# Redesigning a minibinder against a DUF5611 protein

The target is a DUF5611 domain-containing protein from Methanomicrobiales: MQEYPIKRGLTKDLETRAVSELKNCFGVAPEKTGKGYRIAFGALKRLDVIIGAGGKTVTIDTESDLSATDVVIIDTNKRFRKFLDAVTGFSTKERVKRAKSAAEG

The starting binder has 72 residues: GRSEEEALRDILRRFEAGEVSDEEFLRFFSTHNPRLRALYRRYKRDMKTNIARQDYFFDELEEFVEEYERQQ

Predicted complex (target, then binder):
Amino acid sequence: MQEYPIKRGLTKDLETRAVSELKNCFGVAPEKTGKGYRIAFGALKRLDVIIGAGGKTVTIDTESDLSATDVVIIDTNKRFRKFLDAVTGFSTKERVKRAKSAAEG
Amino acid sequence: GRSEEEALRDILRRFEAGEVSDEEFLRFFSTHNPRLRALYRRYKRDMKTNIARQDYFFDELEEFVEEYERQQ
Repeated sequence: MQEYPIKRGLTKDLETRAVSELKNCFGVAPEKTGKGYRIAFGALKRLDVIIGAGGKTVTIDTESDLSATDVVIIDTNKRFRKFLDAVTGFSTKERVKRAKSAAEG
Repeated sequence: GRSEEEALRDILRRFEAGEVSDEEFLRFFSTHNPRLRALYRRYKRDMKTNIARQDYFFDELEEFVEEYERQQ
């Protein structure tokens, strides 16, 4: 389970954007869950997207399909990275920088 | 040096654009550089258990490219 901060200016419509980007990036319509939204795709038996208070964070919880081939894993991961970029407003580099700063602090 | 850096940037761009197969992408990182092979092995291991760890793989790859640029 991993919590991601949302870029200032993108917090207002986080829930709507998360739903639309799940459809855009993975090509599947999410199920509404009590904690947020859920899909299954590729190497993921389950991807849960949980909307944080005030749209300030999104939390990702996953269950991996350990039998998935490397090709399927890479494709799934590429789509997930695009999803995180679009939803959070931060690049891979920015997300890693923030995570490293939090761990050190 | 520089040609390896250009190849790395090119294959990253093409992979994100869907212009290179996922298997070709994997094979590239397993055959060209010992450090990249180590990154690739870690990527494979981590991807089966925690999709979020891919951020660290790509950050490390970008840092590798930047290191080559500084050495020019």

The target site centres on a helical stretch bearing Asp70, Ile73, Ile74, Asn77, Phe80 and Arg81. Target Ser64 offers a neighbouring strand, while Thr92, Lys93, Arg95 and Val96 form another helical patch.

All structures and changes in binding described here are computed; none is measured. Each round mutates the incumbent, the best binder so far, and is judged against it.

## The helical face

Round 1 tries p.Leu26Phe+p.Phe58Leu. Binder Leu26 rests against target Ile74, and Phe58 against target Arg81. If we introduce this pair, we see steady predicted binding, so the incumbent stays. Phe26 finds no lasting contact, while Leu58 still meets target Arg81, suggesting that this contact needs no aromatic ring.

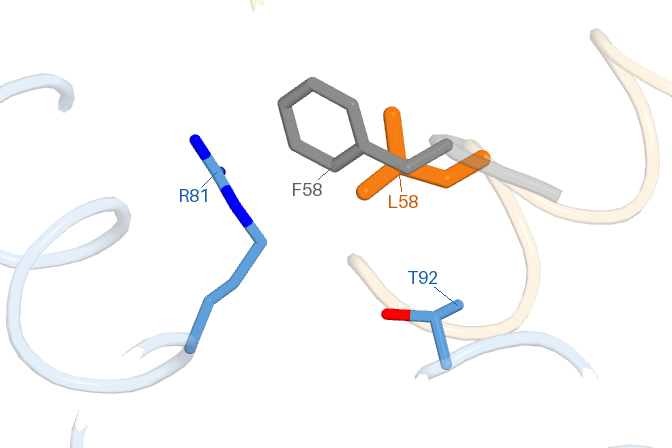
Binder p.Phe58Leu near target Arg81 and Thr92, with the old side chain gray, the new one orange and target residues blue. Here and below, any dashes link polar atoms that lie close in one sampled model; a bond that most other predictions lack is treated as absent in the text.

Round 2 brings p.Asp55Tyr+p.Tyr56Arg. Binder Asp55 hydrogen-bonds to target Thr92 and salt-bridges to Arg95; binder Tyr56 touches target Val96. The predicted outcome for engagement is a large loss. The variant cannot be placed reliably, but removing an acid and adding a base near target Arg95 is plausibly unfavorable.

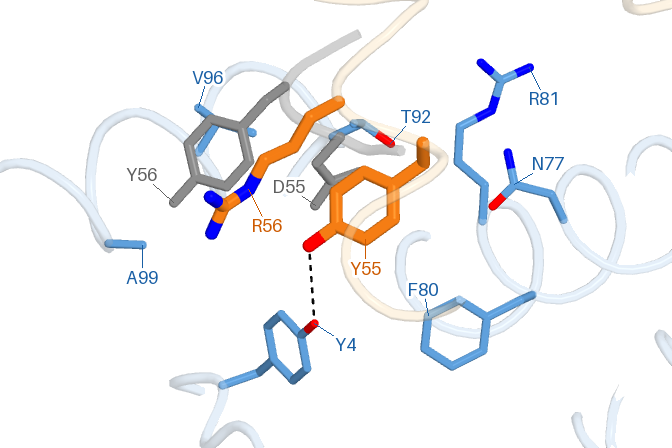
Binder p.Asp55Tyr+p.Tyr56Arg with target Arg81, Thr92 and Val96.

Round 3 tests p.Met47Tyr+p.Asp59Tyr. Binder Met47 lies against target Ile73 and Asn77, while binder Asp59 touches target Val96 and pairs with Lys100. For this variant, modelled binding is steady. Tyr47 hydrogen-bonds to target Ala43 and Ser64, and Tyr59 contacts target Lys93 and Val96. Losing the salt bridge, along with binder Gln54's hold on target Arg81, may offset these gains.

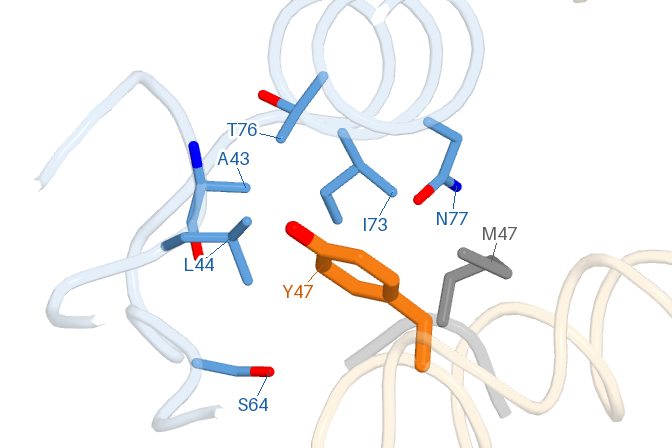
Binder p.Met47Tyr among target Ala43, Ser64, Ile73 and Asn77.

Round 4, p.Asp22Lys+p.Leu26Asn, changes binder residues that both touch target Ile74. If we make these mutations, expected binding hardly moves. Lys22 forms a salt bridge with target Asp70, perhaps compensating for Asn26, which has no stable partner.

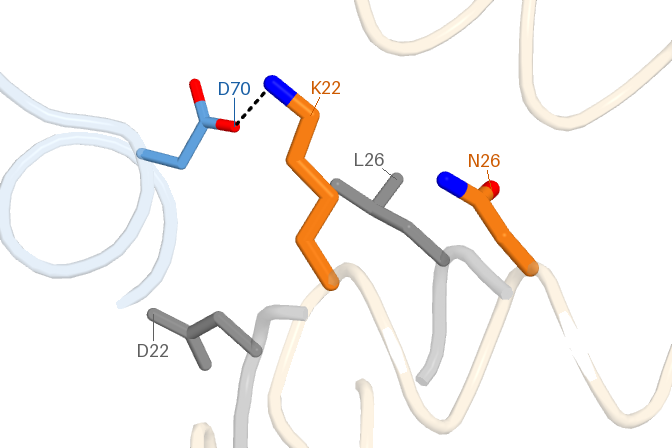
Binder p.Asp22Lys+p.Leu26Asn near target Asp70, with the old binder overlaid on the new pose.

Round 5 introduces p.Asp55Asn+p.Phe58His, where Asp55 engages target Thr92 and Arg95, and binder Phe58 leans on target Arg81. The computed outcome is a large loss of binding, with no trustworthy placement. As in round 2, the charge of Asp55 disappears. Asparagine keeps nearly the same shape, making charge a likely factor, although His58 may contribute.

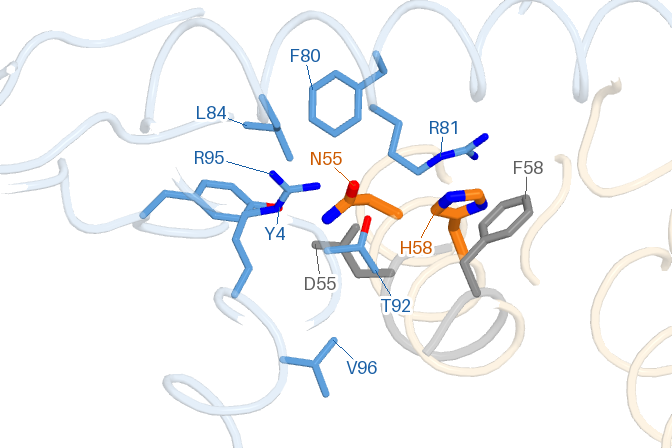
Binder p.Asp55Asn+p.Phe58His overlaid on the earlier pose, near target Arg81, Thr92 and Arg95.

Round 6 tries p.Glu23Asp+p.Leu26Tyr. Binder Glu23 grazes target Val71, and Leu26 meets target Ile74. For this pair, predicted binding is about the same, leaving the starting design as incumbent. Neither new residue holds a contact, so these positions seem to contribute little.

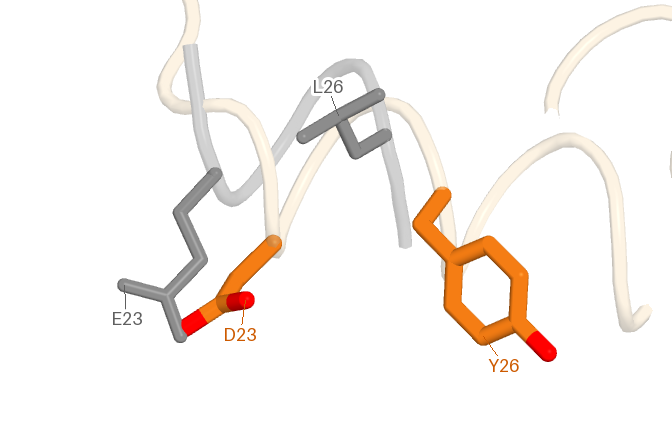
Binder p.Glu23Asp+p.Leu26Tyr, with the old binder overlaid on the new pose and no target residue close enough to draw.

## The binder loop and the start of helix 4

Round 7 tests p.Lys48Arg+p.Ala52Gln. Binder Lys48 touches target Ile73 and bonds through its backbone to Ser64; binder Ala52 touches target Gln2. If we introduce both, we see tighter predicted binding, and this becomes the incumbent.

Arg48 keeps lysine's contacts, adding a salt bridge to target Asp70 and a hydrogen bond to the Ala68 backbone. Binder Gln52 hydrogen-bonds to target Tyr4 and the Ile60 backbone. Arginine's broad, charged tip suits clustered oxygen atoms, but either mutation could explain the gain.

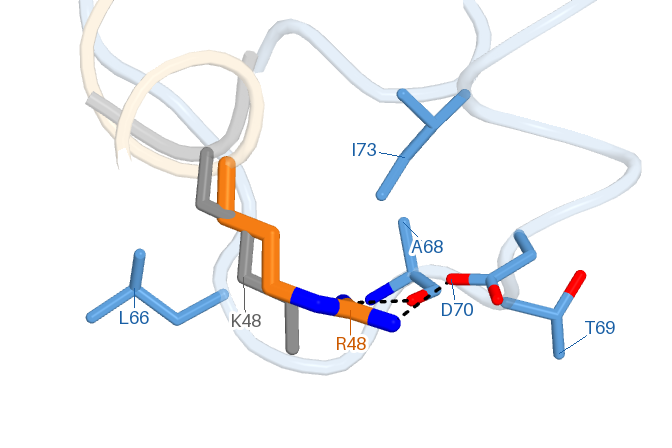
Binder p.Lys48Arg beside target Ala68, Asp70 and Ile73.

Round 8, p.Arg48Met+p.Asn50Met, replaces that arginine and binder Asn50, which only brushes target Ser64. The expected outcome for engagement is a loss. No dependable pose emerges, though methionine's inability to form a salt bridge with target Asp70 is a possible cause.

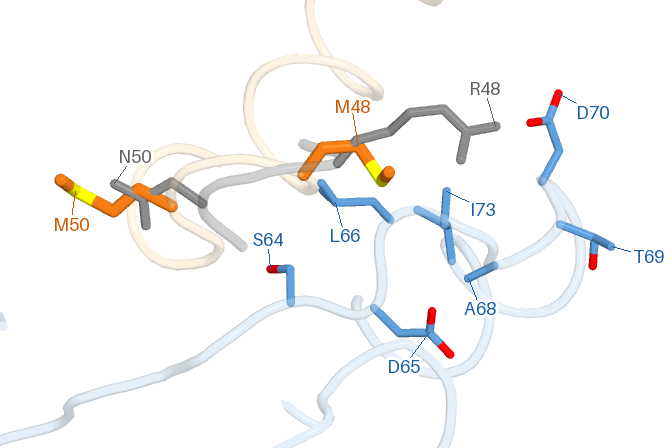
Binder p.Arg48Met+p.Asn50Met with target Ser64, Ala68 and Asp70.

Round 9 brings p.Ile51Pro+p.Phe58Ile. Binder Ile51 nestles among target Leu44, Thr62, Thr76, Asn77 and Phe80; binder Phe58 meets target Arg81. For this combination, computed binding is steady, and neither mutation is kept. Pro51 retains target Leu44, Thr62 and Phe80, while Ile58 shifts to target Thr92. Hydrogen bonds from binder Tyr43 and the Arg48 backbone disappear, possibly cancelling a benefit.

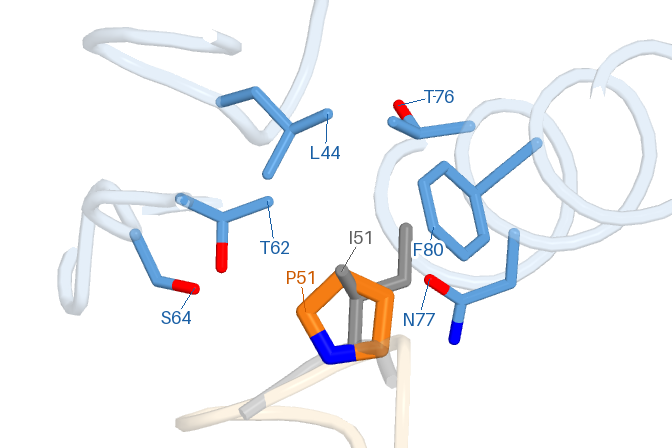
Binder p.Ile51Pro among target Leu44, Thr62 and Phe80.

## Along binder helix 4

Round 10 tries p.Phe58His+p.Glu62Arg. Binder Phe58 contacts target Arg81, and Glu62 just reaches target Lys93. If we introduce these, modelled binding holds level. His58 lies against target Arg81 and Thr92, and Arg62 touches target Lys93 despite their like charges. Histidine's apparent tolerance here points to p.Asp55Asn as the problem in round 5.

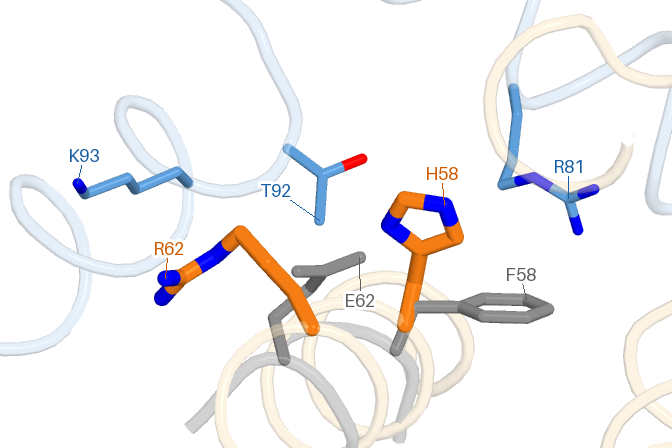
Binder p.Phe58His+p.Glu62Arg near target Arg81, Thr92 and Lys93.

Round 11 tests p.Arg53Ala+p.Phe58Ile. Binder Arg53 has no consistent target contact, while Phe58 still rests on target Arg81. The predicted outcome for engagement is a large improvement, giving a new incumbent.

Ala53 has no regular partner either, but Ile58 contacts target Arg81 and Thr92. Farther away, binder Phe15 now engages target Ile74 and Lys78, suggesting a subtle reseating. Ile58 brings no net gain alongside Pro51 in round 9, so it cannot be credited alone.

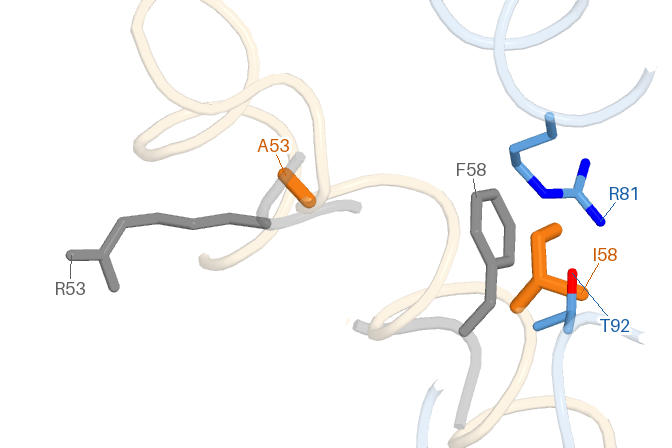
Binder p.Arg53Ala+p.Phe58Ile with target Arg81 and Thr92.

Round 12 introduces p.Gln52Leu+p.Asp55Thr. Binder Gln52 touches target Gln2 and bonds to Tyr4; binder Asp55 bonds to target Thr92 and now pairs with both Arg81 and Arg95. For this variant, predicted binding is far lower. The binder sits differently, with Leu52 on target Leu44 and Phe80, and Thr55 bonded to target Asn77. The missing acid is again a likely contributor.

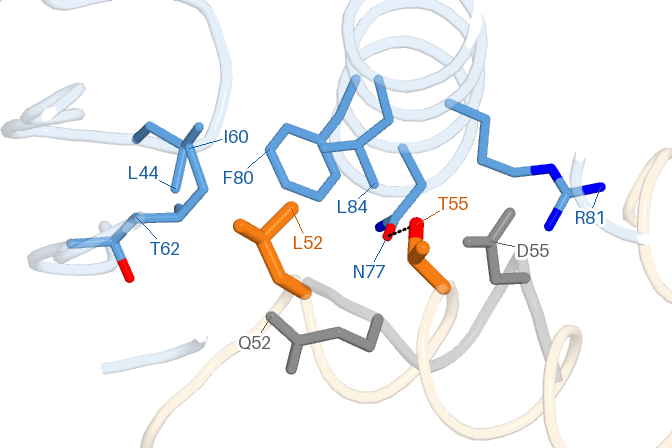
Binder p.Gln52Leu+p.Asp55Thr among target Leu44, Asn77, Phe80 and Arg81.

Round 13, p.Tyr68Leu+p.Glu69Lys, changes binder residues with no persistent target contact. If we introduce the pair, we see tighter computed binding, and both are carried forward. The new residues also stay off the interface, and binder Glu66 loses its salt bridge to target Lys93. The contacts do not explain this gain.

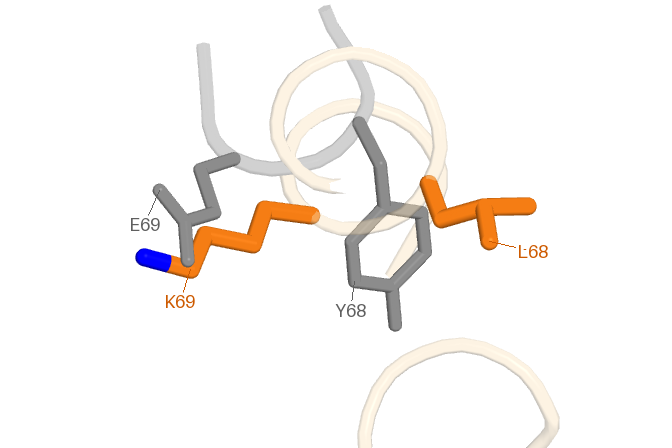
Binder p.Tyr68Leu+p.Glu69Lys, with no target residue near enough to show.

Round 14 tries p.Ile51Pro+p.Gln54Met. Binder Ile51 touches target Leu44 and Phe80; binder Gln54 hydrogen-bonds to target Arg81 and the backbones of Ile74 and Lys78. The modelled outcome for binding is a loss. Pro51 keeps that packing and adds target Thr62. Met54 occupies glutamine's site without its hydrogen bonds, and binder Phe15 leaves target Ile74. The missing amide probably matters, though proline may share the cost.

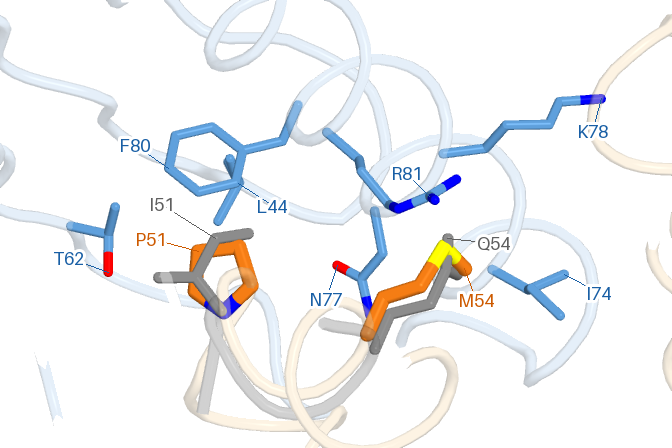
Binder p.Ile51Pro+p.Gln54Met with target Leu44, Ile74, Lys78, Phe80 and Arg81.

## Around target Asp70 and Ile74

Round 15 tests p.Gly18Leu+p.Asp22Asn. Binder Gly18 skims target Lys78, and Asp22 touches target Val71. For these mutations, expected binding is much lower. Leu18 contacts target Lys78 and Asn22 bonds to the target Val71 backbone, but binder Glu16 loses its links to target Arg81 and Lys82. Replacing a flexible glycine may distort the loop, though this pair cannot isolate that effect.

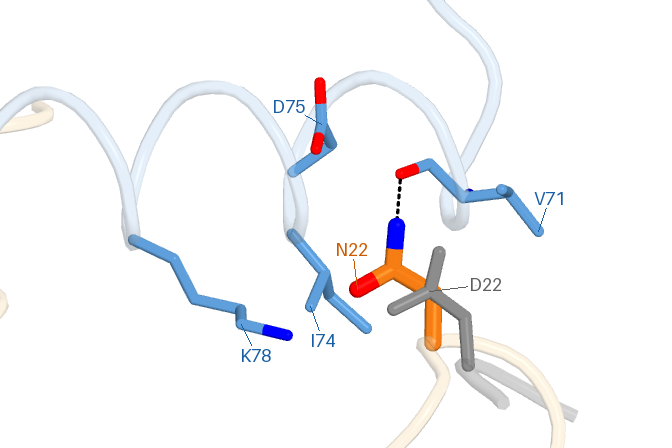
Binder p.Asp22Asn near target Val71, Ile74 and Lys78.

Round 16 brings p.Phe15Leu+p.Arg48Ile. Binder Phe15 lies on target Ile74 and Lys78, while binder Arg48 engages target Ser64, Leu66, Ala68, Asp70 and Ile73. If we introduce both, we see far looser predicted binding. The pose is too uncertain to read, but losing arginine's polar bonds, phenylalanine's broad surface, or both could be responsible.

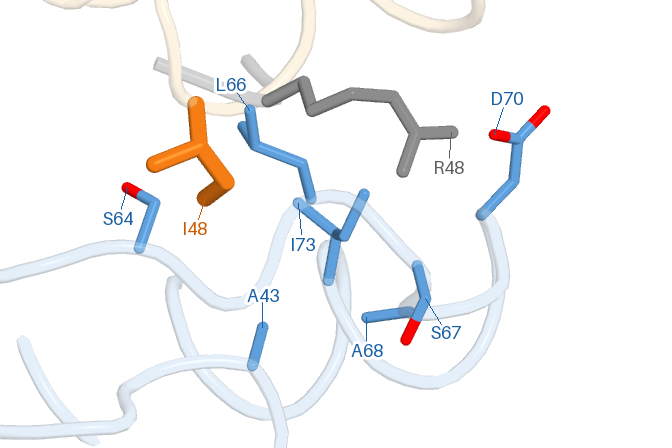
Binder p.Arg48Ile overlaid on the earlier pose, beside target Leu66, Ala68 and Asp70.

Round 17, p.Lys44Gln+p.Arg48Leu, replaces binder residues that each salt-bridge to target Asp70. The predicted outcome for engagement is a large loss. Gln44 hydrogen-bonds to that aspartate, and Leu48 keeps its backbone bond to target Ser64 and its packing against Leu66 and Ile73. These contacts apparently cannot replace the charge pairing and arginine's side-chain hydrogen bonds.

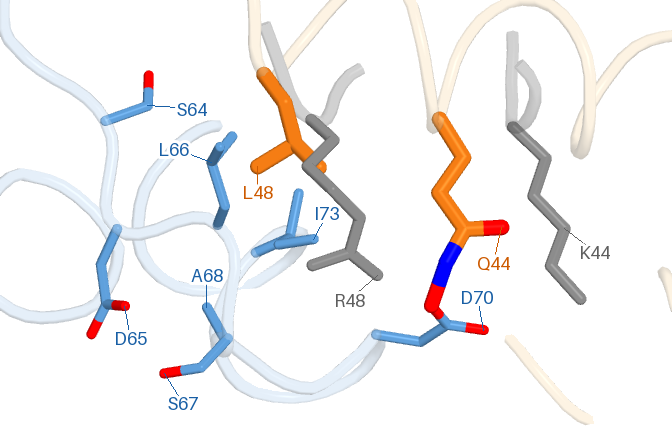
Binder p.Lys44Gln+p.Arg48Leu with target Ser64, Leu66, Asp70 and Ile73.

## The whole interface

The best design is the incumbent from round 13, carrying p.Lys48Arg+p.Ala52Gln+p.Arg53Ala+p.Phe58Ile+p.Tyr68Leu+p.Glu69Lys. It is predicted to bind far better than the start, with a confidently modelled interface.

Its sequence is: GRSEEEALRDILRRFEAGEVSDEEFLRFFSTHNPRLRALYRRYKRDMRTNIQAQDYFIDELEEFVEELKRQQ

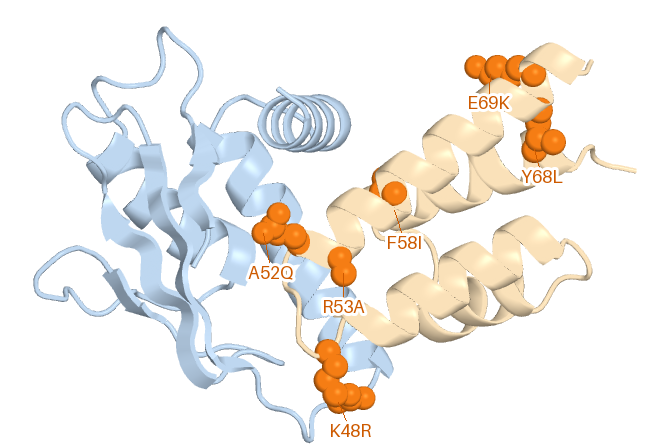
The final complex, with the target pale blue, the binder pale orange and side chains that differ from the start as orange spheres.

The predictions favor complementary charges: binder Arg48, supported by Lys44, facing target Asp70, and binder Asp55 facing target Arg81 and Arg95. They also favor a hydrogen-bonding amide at binder position 54, with Glu16 reaching target Arg81. Nonpolar side chains complete the fit: binder Phe15 and Met47 on target Ile74, and binder Ile51 on target Leu44 and Phe80. Binder Gln52 and Ile58 belong to improving pairs, although position 58, like 26, appears tolerant.

The predictions argue against removing the acid at binder position 55, putting hydrophobic residues at 48 or 54, or changing Gly18 and Asp22 to leucine and asparagine. Because every mutation comes with a partner, these individual preferences remain inferences.